User: The target is a DUF5615 domain-containing protein from Cyanophyceae.

Target sequence: MKIRFQADSDLNQAIVTGILRREPTVDFQTSNVANLSGLSDLEVLTFVARESRVLVSHDQRTMPRYFAEFVVTQTSPSVIIVLQSLSIGEAINSLIKIWQTSEAENWVNRIAYLPI

Starting binder sequence: DDEEDEEIERLIRKYRRRLERYFELDPEAVEIFDKFEARVREKGLDLEEVERKFKAIRSAIYAMVLAALEEAAQ

Backbone model:
């Protein structure tokens, strides 16, 4: 099954827009559509687990800790952390490559950082 | 069953040793690891799930510590 993405509220929207422009068939839900503003990191992780979406976030500071706590007792569809130093174009290329070369079934309890 | 328990104990020791230096740098990392160890000792997780979760926790701890070190260097 193809990966379905969820943008965290802190993810640069230009990344989501750029991916959808290049690969319109990618299922990438925006934070506005999911109404994630105001949710804690654990609440966001719970939401994406219920929705079976891989979370894409800029939060390298706190999300890894909350992810580790979450996976102690629960199963996560995984998290991808996009470092702020990575250009928008490089982030788009990397996320499209991940979507093209892997499946949702490969993303269980994983945390990955871009750049690789 | 007894072989699986022994392998789980081996994994706990392996990952605790691998993360020992990171525990010095970030006390929250040891708290997370101790919670996972306690959960594993309660049983109910199979070996593959335990191993996958240890790998996930290791990656998260590594990222937390790396980010802290980069901030300290500024």
């Amino acid at each position: 099954m193809k990966i379905r993405f969820q943008a965290d509220s802190d993810l640069n929207q230009a990344i989501v827009t750029g991916i959808l422009r290049r690969e319109p068939t990618v299922d990438f839900q925006t934070s506005n559509v999911a109404n994630l503003s105001g949710l804690s990191d654990l609440e966001v992780l719970t939401f994406v687990a219920r929705e079976s979406r891989v979370l894409v976030s800029h939060d390298q500071r706190t999300m890894p800790r909350y992810f580790a706590e979450f996976v102690v007792t629960q199963t996560s569809p995984s998290v991808i952390i996009v470092l702020q130093s990575l250009s928008i174009g490089e982030a788009i290329n990397s996320l499209i490559k991940i979507w093209q070369t892997s499946e949702a079934e490969n993303w269980v309890n994983r945390i990955a950082y871009l750049p690789i | 069953d007894d072989e699986e328990d022994e392998e789980i104990e081996r994994l706990i020791r392996k990952y605790r040793r691998r993360l020992e230096r990171y525990f010095e740098l970030d006390p929250e990392a040891v708290e997370i690891f101790d919670k996972f160890e306690a959960r594993v000792r309660e049983k109910g997780l199979d070996l593959e799930e335990v191993e996958r979760k240890f790998k996930a926790i290791r990656s998260a701890i590594y990222a937390m510590v790396l980010a802290a070190l980069e901030e300290a260097a500024q």

Reply: All the structures and binding effects that follow come from computation, not from measurement.

User: Ala67, in the binder's third helix, only grazes the target's Gln60. True or false: A67E is predicted to cost the binder some of its binding.

Reply: False; predicted binding is retained. Glu67 hydrogen-bonds to Gln60 and lies against the target's Arg61, but exposed polar contacts may gain little over contact with water. The starting design remains the best so far.

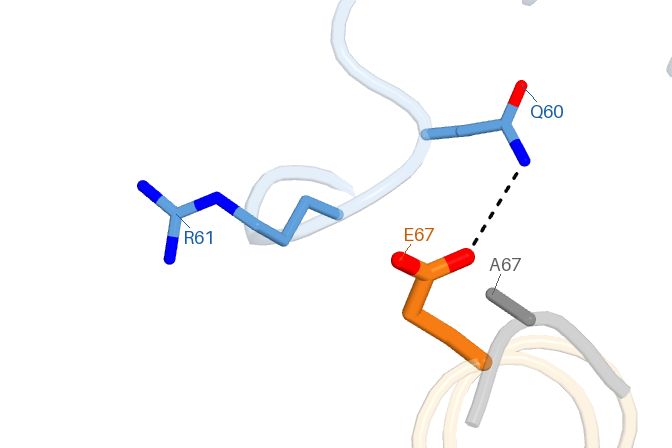
A67E beside the target's Gln60 and Arg61, with the old side chain gray, the new one orange and target residues blue. Here and below, any dashes link polar atoms that lie close in one sampled model; the discussion ignores those that don't recur across predictions.

User: Met64, in the same binder helix, rests on the target's Pro64 and Arg65. Categorise the predicted effect of M64F: affinity-enhancing, affinity-reducing or affinity-neutral.

Reply: Affinity-enhancing, as modelled. Phe64 keeps the same partners, while the binder's Lys53 gains contact with the target's Asn109 and its Ile32 leaves Arg65. A flat, rigid ring probably covers the proline and the arginine's hydrocarbon stem better than flexible methionine does. M64F is carried forward.

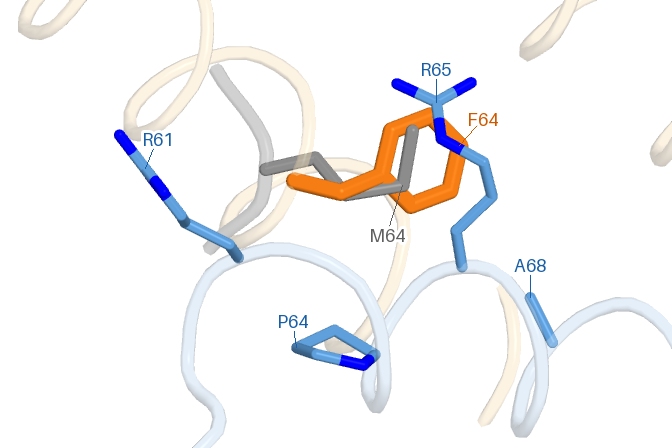
M64F with the target's Arg61, Pro64, Arg65 and Ala68.

User: The binder's Arg52, also in helix 3, leans on Asn109 in a target loop. Will R52F let the binder engage the target more strongly?

Reply: No, less strongly, according to the prediction. Phe52 meets the target's Val108 instead. Despite some new contacts elsewhere, the binder's Phe36 loses the target's Val72, and Lys53 stops resting against Val71 and Asn109. The ring may unsettle this end of the interface, so Arg52 stays.

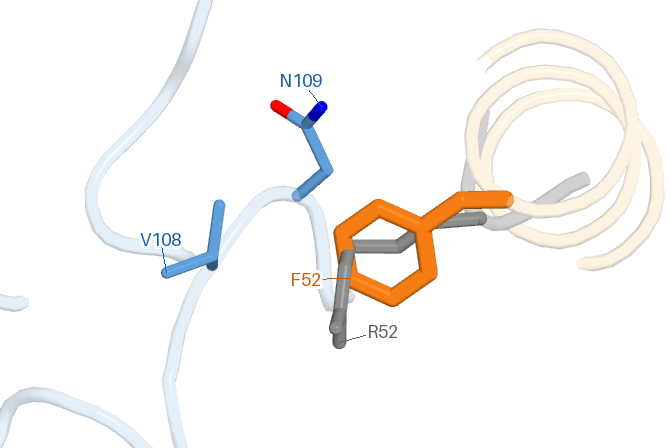
R52F next to the target's Val108 and Asn109.

User: Asp26, in a binder loop, has no lasting contact with the target. Rank D26M against the best design so far: which is predicted to bind more strongly?

Reply: The best design so far, by a wide margin. Met26 makes no lasting contact either, so the contacts don't explain the drop. One possibility is that aspartate caps the start of helix 2, which methionine would do poorly.

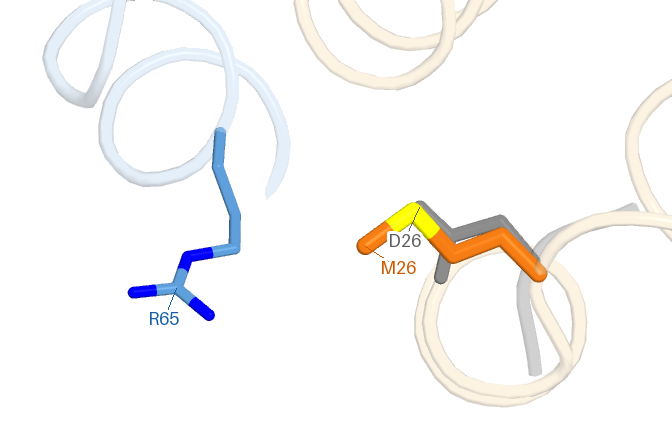
D26M shown with the target's Arg65.

User: Ala56, in the binder's helix 3, sits against the target's Phe67. True or false: A56M would weaken predicted binding.

Reply: True, and the predicted loss is large. The variant cannot be placed on the target with confidence, so there are no new contacts to describe. Alanine probably fills a tight space that cannot take a long side chain.

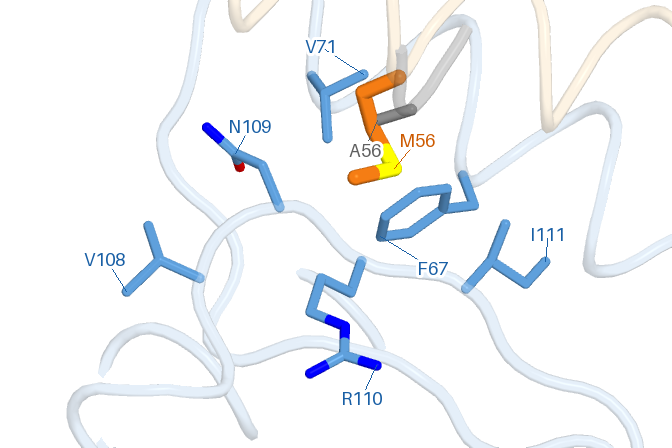
A56M among the target's Phe67, Val71, Val108, Asn109, Arg110 and Ile111.

User: The binder's Lys53 hydrogen-bonds to the backbone of the target's Val71 and Gln74, and lies along Val71 and Asn109. Is K53R expected to enhance affinity, reduce it or leave it unchanged?

Reply: It is expected to reduce it. Arg53 trades all those contacts for a hydrogen bond to the backbone of the target's Val72, and a salt bridge from the binder's Lys35 to the target's Glu69 does not compensate. The charge is preserved, which suggests that lysine's reach and compact tip matter here, where the target's helix ends.

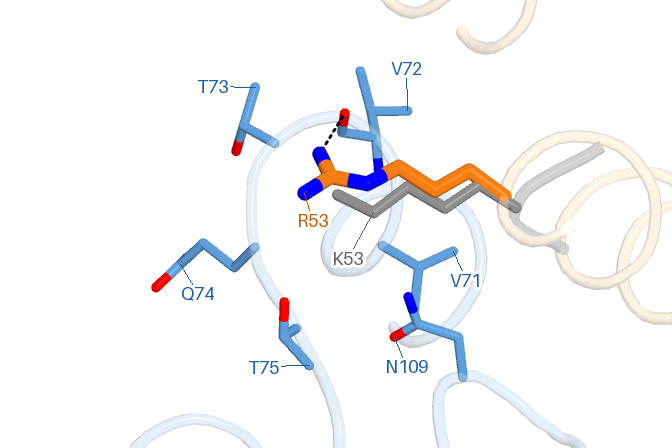
K53R with the target's Val71 through Thr75 and Asn109.

User: Ala63, in the binder's helix 3, touches the target's Pro64 and Tyr113. Will A63G tighten the modelled binding?

Reply: Yes, the variant is modelled as binding more strongly. Gly63 only brushes the target's Gln60 and Tyr113, but the binder's Ala67 now settles against Gln60. Glycine usually destabilises a helix, yet removing the methyl group may let this one sit closer to the target. A63G joins M64F in the best design so far.

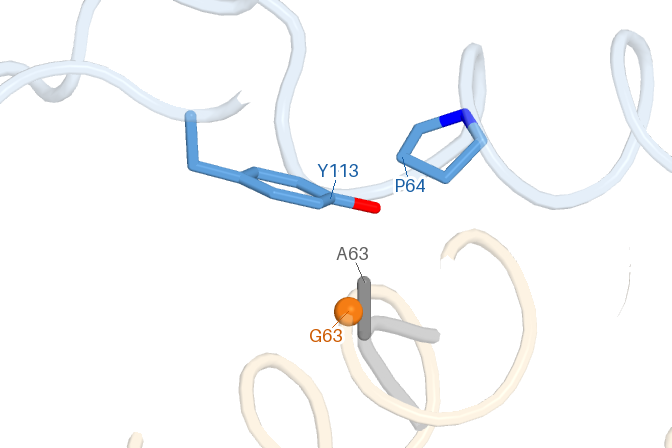
A63G near the target's Pro64 and Tyr113.

User: Arg39, in the binder's helix 2, makes only glancing contact with the target's Val72. Which should bind more strongly, the R39Y variant or the best design so far?

Reply: The best design so far is predicted to be much stronger. Tyr39 reaches the target's Thr73, but the binder's Arg52 loses Val108 and Asn109, and Lys53 shifts its nonpolar contact from Val71 to Val72. The ring may pull the binder out of position, at a cost that a new salt bridge from its Asp26 to the target's Arg65 cannot repay.

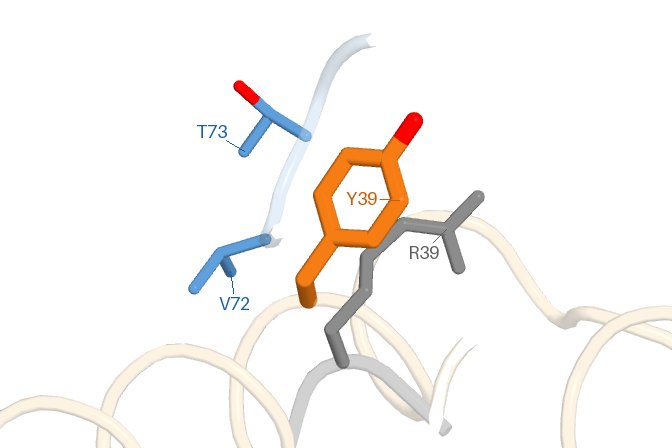
R39Y beside the target's Val72 and Thr73.

User: Near the end of helix 3, the binder's Glu71 lies against the target's Arg61 and forms a salt bridge with it. True or false: E71D would give up some predicted binding.

Reply: False; computed binding holds about level. Asp71 keeps both the contact and the salt bridge, probably because the flexible arginine can meet an acid of either length. Glu71 is kept.

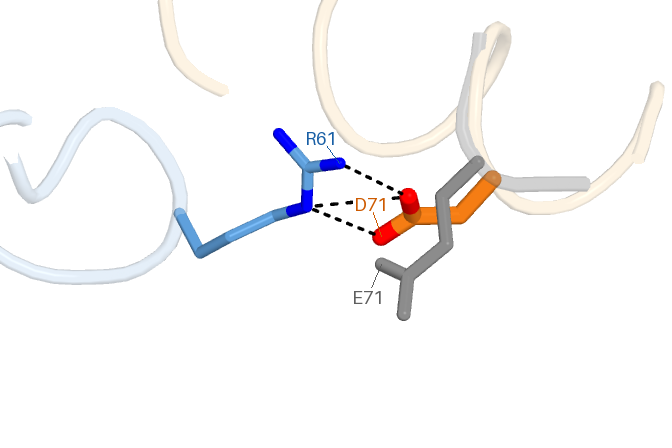
E71D facing the target's Arg61.

User: Back to the binder's Lys53, with its hydrogen bonds to the target's Val71 and Gln74 backbone and its contacts with Val71 and Asn109. How would you categorise K53Q?

Reply: Strongly affinity-reducing in the prediction. Gln53 keeps only the hydrogen bond to Val71, although the binder's Arg39 gains contacts with the target's Val72 and Thr73. Shorter and uncharged, glutamine seems unable to span the backbone sites that lysine links.

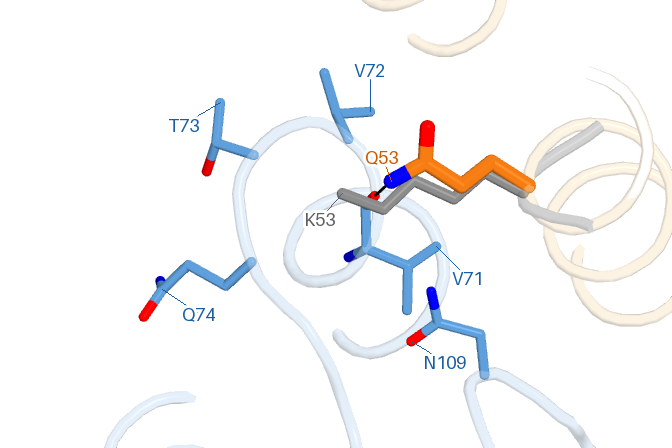
K53Q with the target's Val71 through Gln74 and Asn109.

User: Ser59, in the binder's helix 3, makes a backbone hydrogen bond with Tyr113 on a target strand. Will S59A make the binder hold on more strongly?

Reply: No, it is predicted to hold about as strongly. Ala59 makes the same backbone hydrogen bond, so the serine hydroxyl appears dispensable. With nothing gained, Ser59 stays.

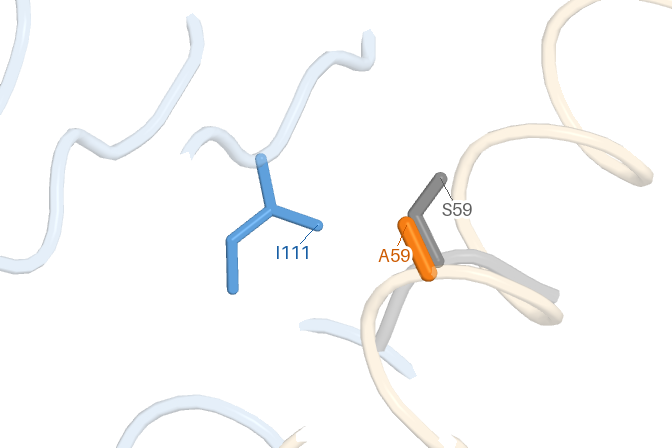
S59A near the target's Ile111.

User: K53N also replaces the binder lysine that links the target's Val71, Gln74 and Asn109. How does it rank against the best design so far?

Reply: The best design so far has far stronger predicted binding. Asn53 hydrogen-bonds to the Val71 backbone and to Asn109, but misses Gln74 and lacks lysine's nonpolar contacts. The binder's Ile57 also loses Val71. Together with arginine and glutamine, this suggests that the site needs lysine's combination of a slender stem and a small charged tip.

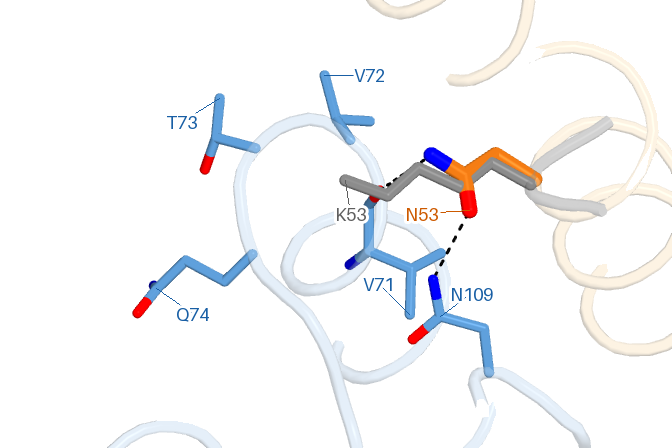
K53N among the target's Val71 through Gln74 and Asn109.

User: Gly44, in the loop between the binder's helices 2 and 3, has no persistent target contact. True or false: G44R would cost some binding in the model.

Reply: False; modelled binding is about the same. Arg44 also stays clear of the target, presumably facing solvent, though the binder's Arg39 picks up a contact with the target's Thr73. The mutation is not carried forward.

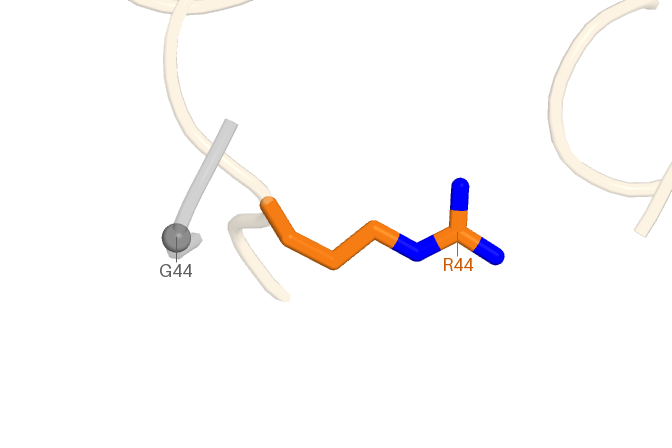
G44R, with no target residue close enough to be drawn.

User: Ile32, in the binder's helix 2, nestles against the target's Ala68 and Glu69. Is I32T predicted to be affinity-enhancing, affinity-reducing or affinity-neutral?

Reply: Affinity-reducing, by the prediction. Thr32 just skims Ala68. The binder's Ile57 gains contact with Ala68 and its Gly63 a backbone hydrogen bond with Gln60, but Lys53 loses Asn109. Smaller and more polar, threonine probably covers this part of the target's helix less well.

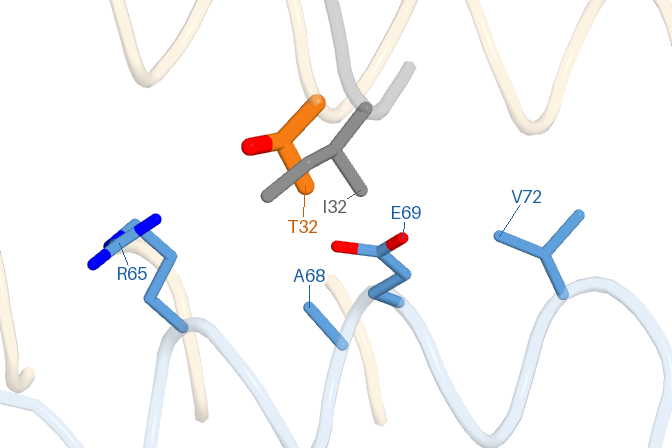
I32T with the target's Arg65, Ala68, Glu69 and Val72.

User: Ala60, in the binder's helix 3, sits directly against the target's Ala68. Will A60F let the binder engage more strongly?

Reply: No, it is predicted to engage far less strongly, and no reliable bound arrangement emerges. Helices that meet alanine to alanine lie very close together, likely leaving no room for a ring.

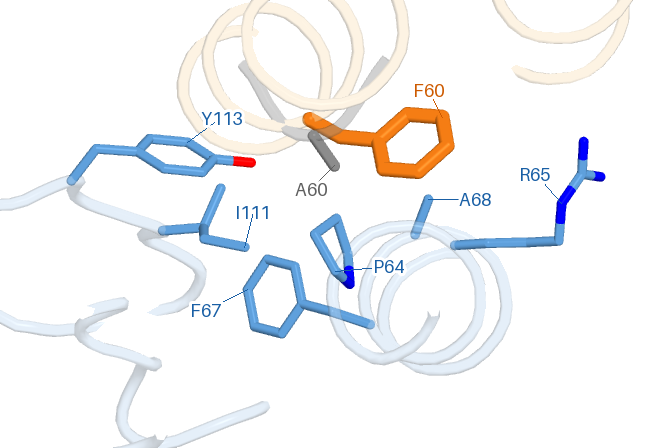
A60F amid the target's Pro64, Arg65, Phe67, Ala68, Ile111 and Tyr113.

User: A60V puts a smaller side chain than phenylalanine at that same contact with the target's Ala68. Which binds more strongly, this variant or the best design so far?

Reply: The best design so far, with a large predicted advantage. Val60 touches the target's Phe67 and Ile111 as well as Ala68, and the binder's Lys35 and Phe36 gain contacts. However, its Ile32 loses Glu69, and Arg52 loses Val108 and Asn109. Even valine seems bulky enough to push the binder out of place, so touching more residues need not mean a better fit.

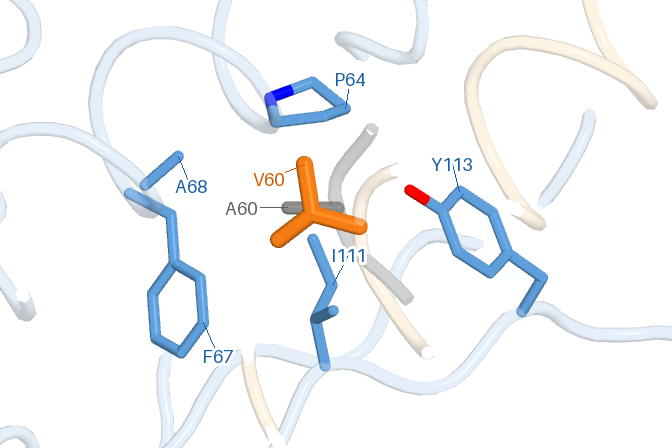
A60V with the target's Pro64, Phe67, Ala68, Ile111 and Tyr113.

User: Which design comes out best overall?

Reply: The one carrying M64F and A63G. It is predicted to bind far better than the starting design, and its interface is modelled with confidence.

Final sequence: DDEEDEEIERLIRKYRRRLERYFELDPEAVEIFDKFEARVREKGLDLEEVERKFKAIRSAIYGFVLAALEEAAQ

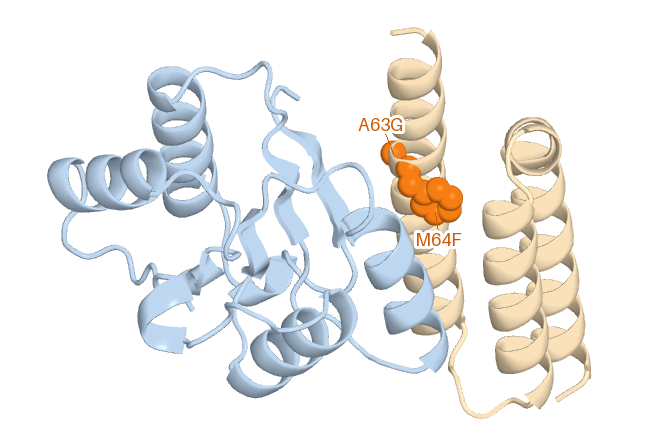
The whole final complex, with the target pale blue, the binder pale orange and the side chains that differ from the start as orange spheres.

User: What does this target want from a binder?

Reply: The predictions favor a close fit of binder helices 2 and 3 against the target helix that includes Pro64 through Thr73. On the binder, that means small residues where space seems tight: alanine at 56 against Phe67, alanine at 60 against Ala68, and glycine at 63 near Tyr113. Larger nonpolar residues suit the flanks, with phenylalanine at 64 over Pro64 and Arg65, and isoleucine at 32 over Ala68 and Glu69.

They also favor lysine at binder position 53, bonding to the backbone of the target's Val71 and Gln74, and arginine at 52 beside Val108 and Asn109. Either acid serves at 71 opposite Arg61, and positions 44, 59 and 67 tolerate the substitutions tried. The binder's Glu28 pairs with Arg65, Phe36 covers Val72 and Ile57 meets Val71, though none of these was varied.

The predictions argue against added bulk at binder positions 56 and 60, aromatic rings at 39 and 52, threonine at 32, and even conservative replacements for Lys53. They also favor keeping the binder's Asp26, although it makes no lasting contact with the target.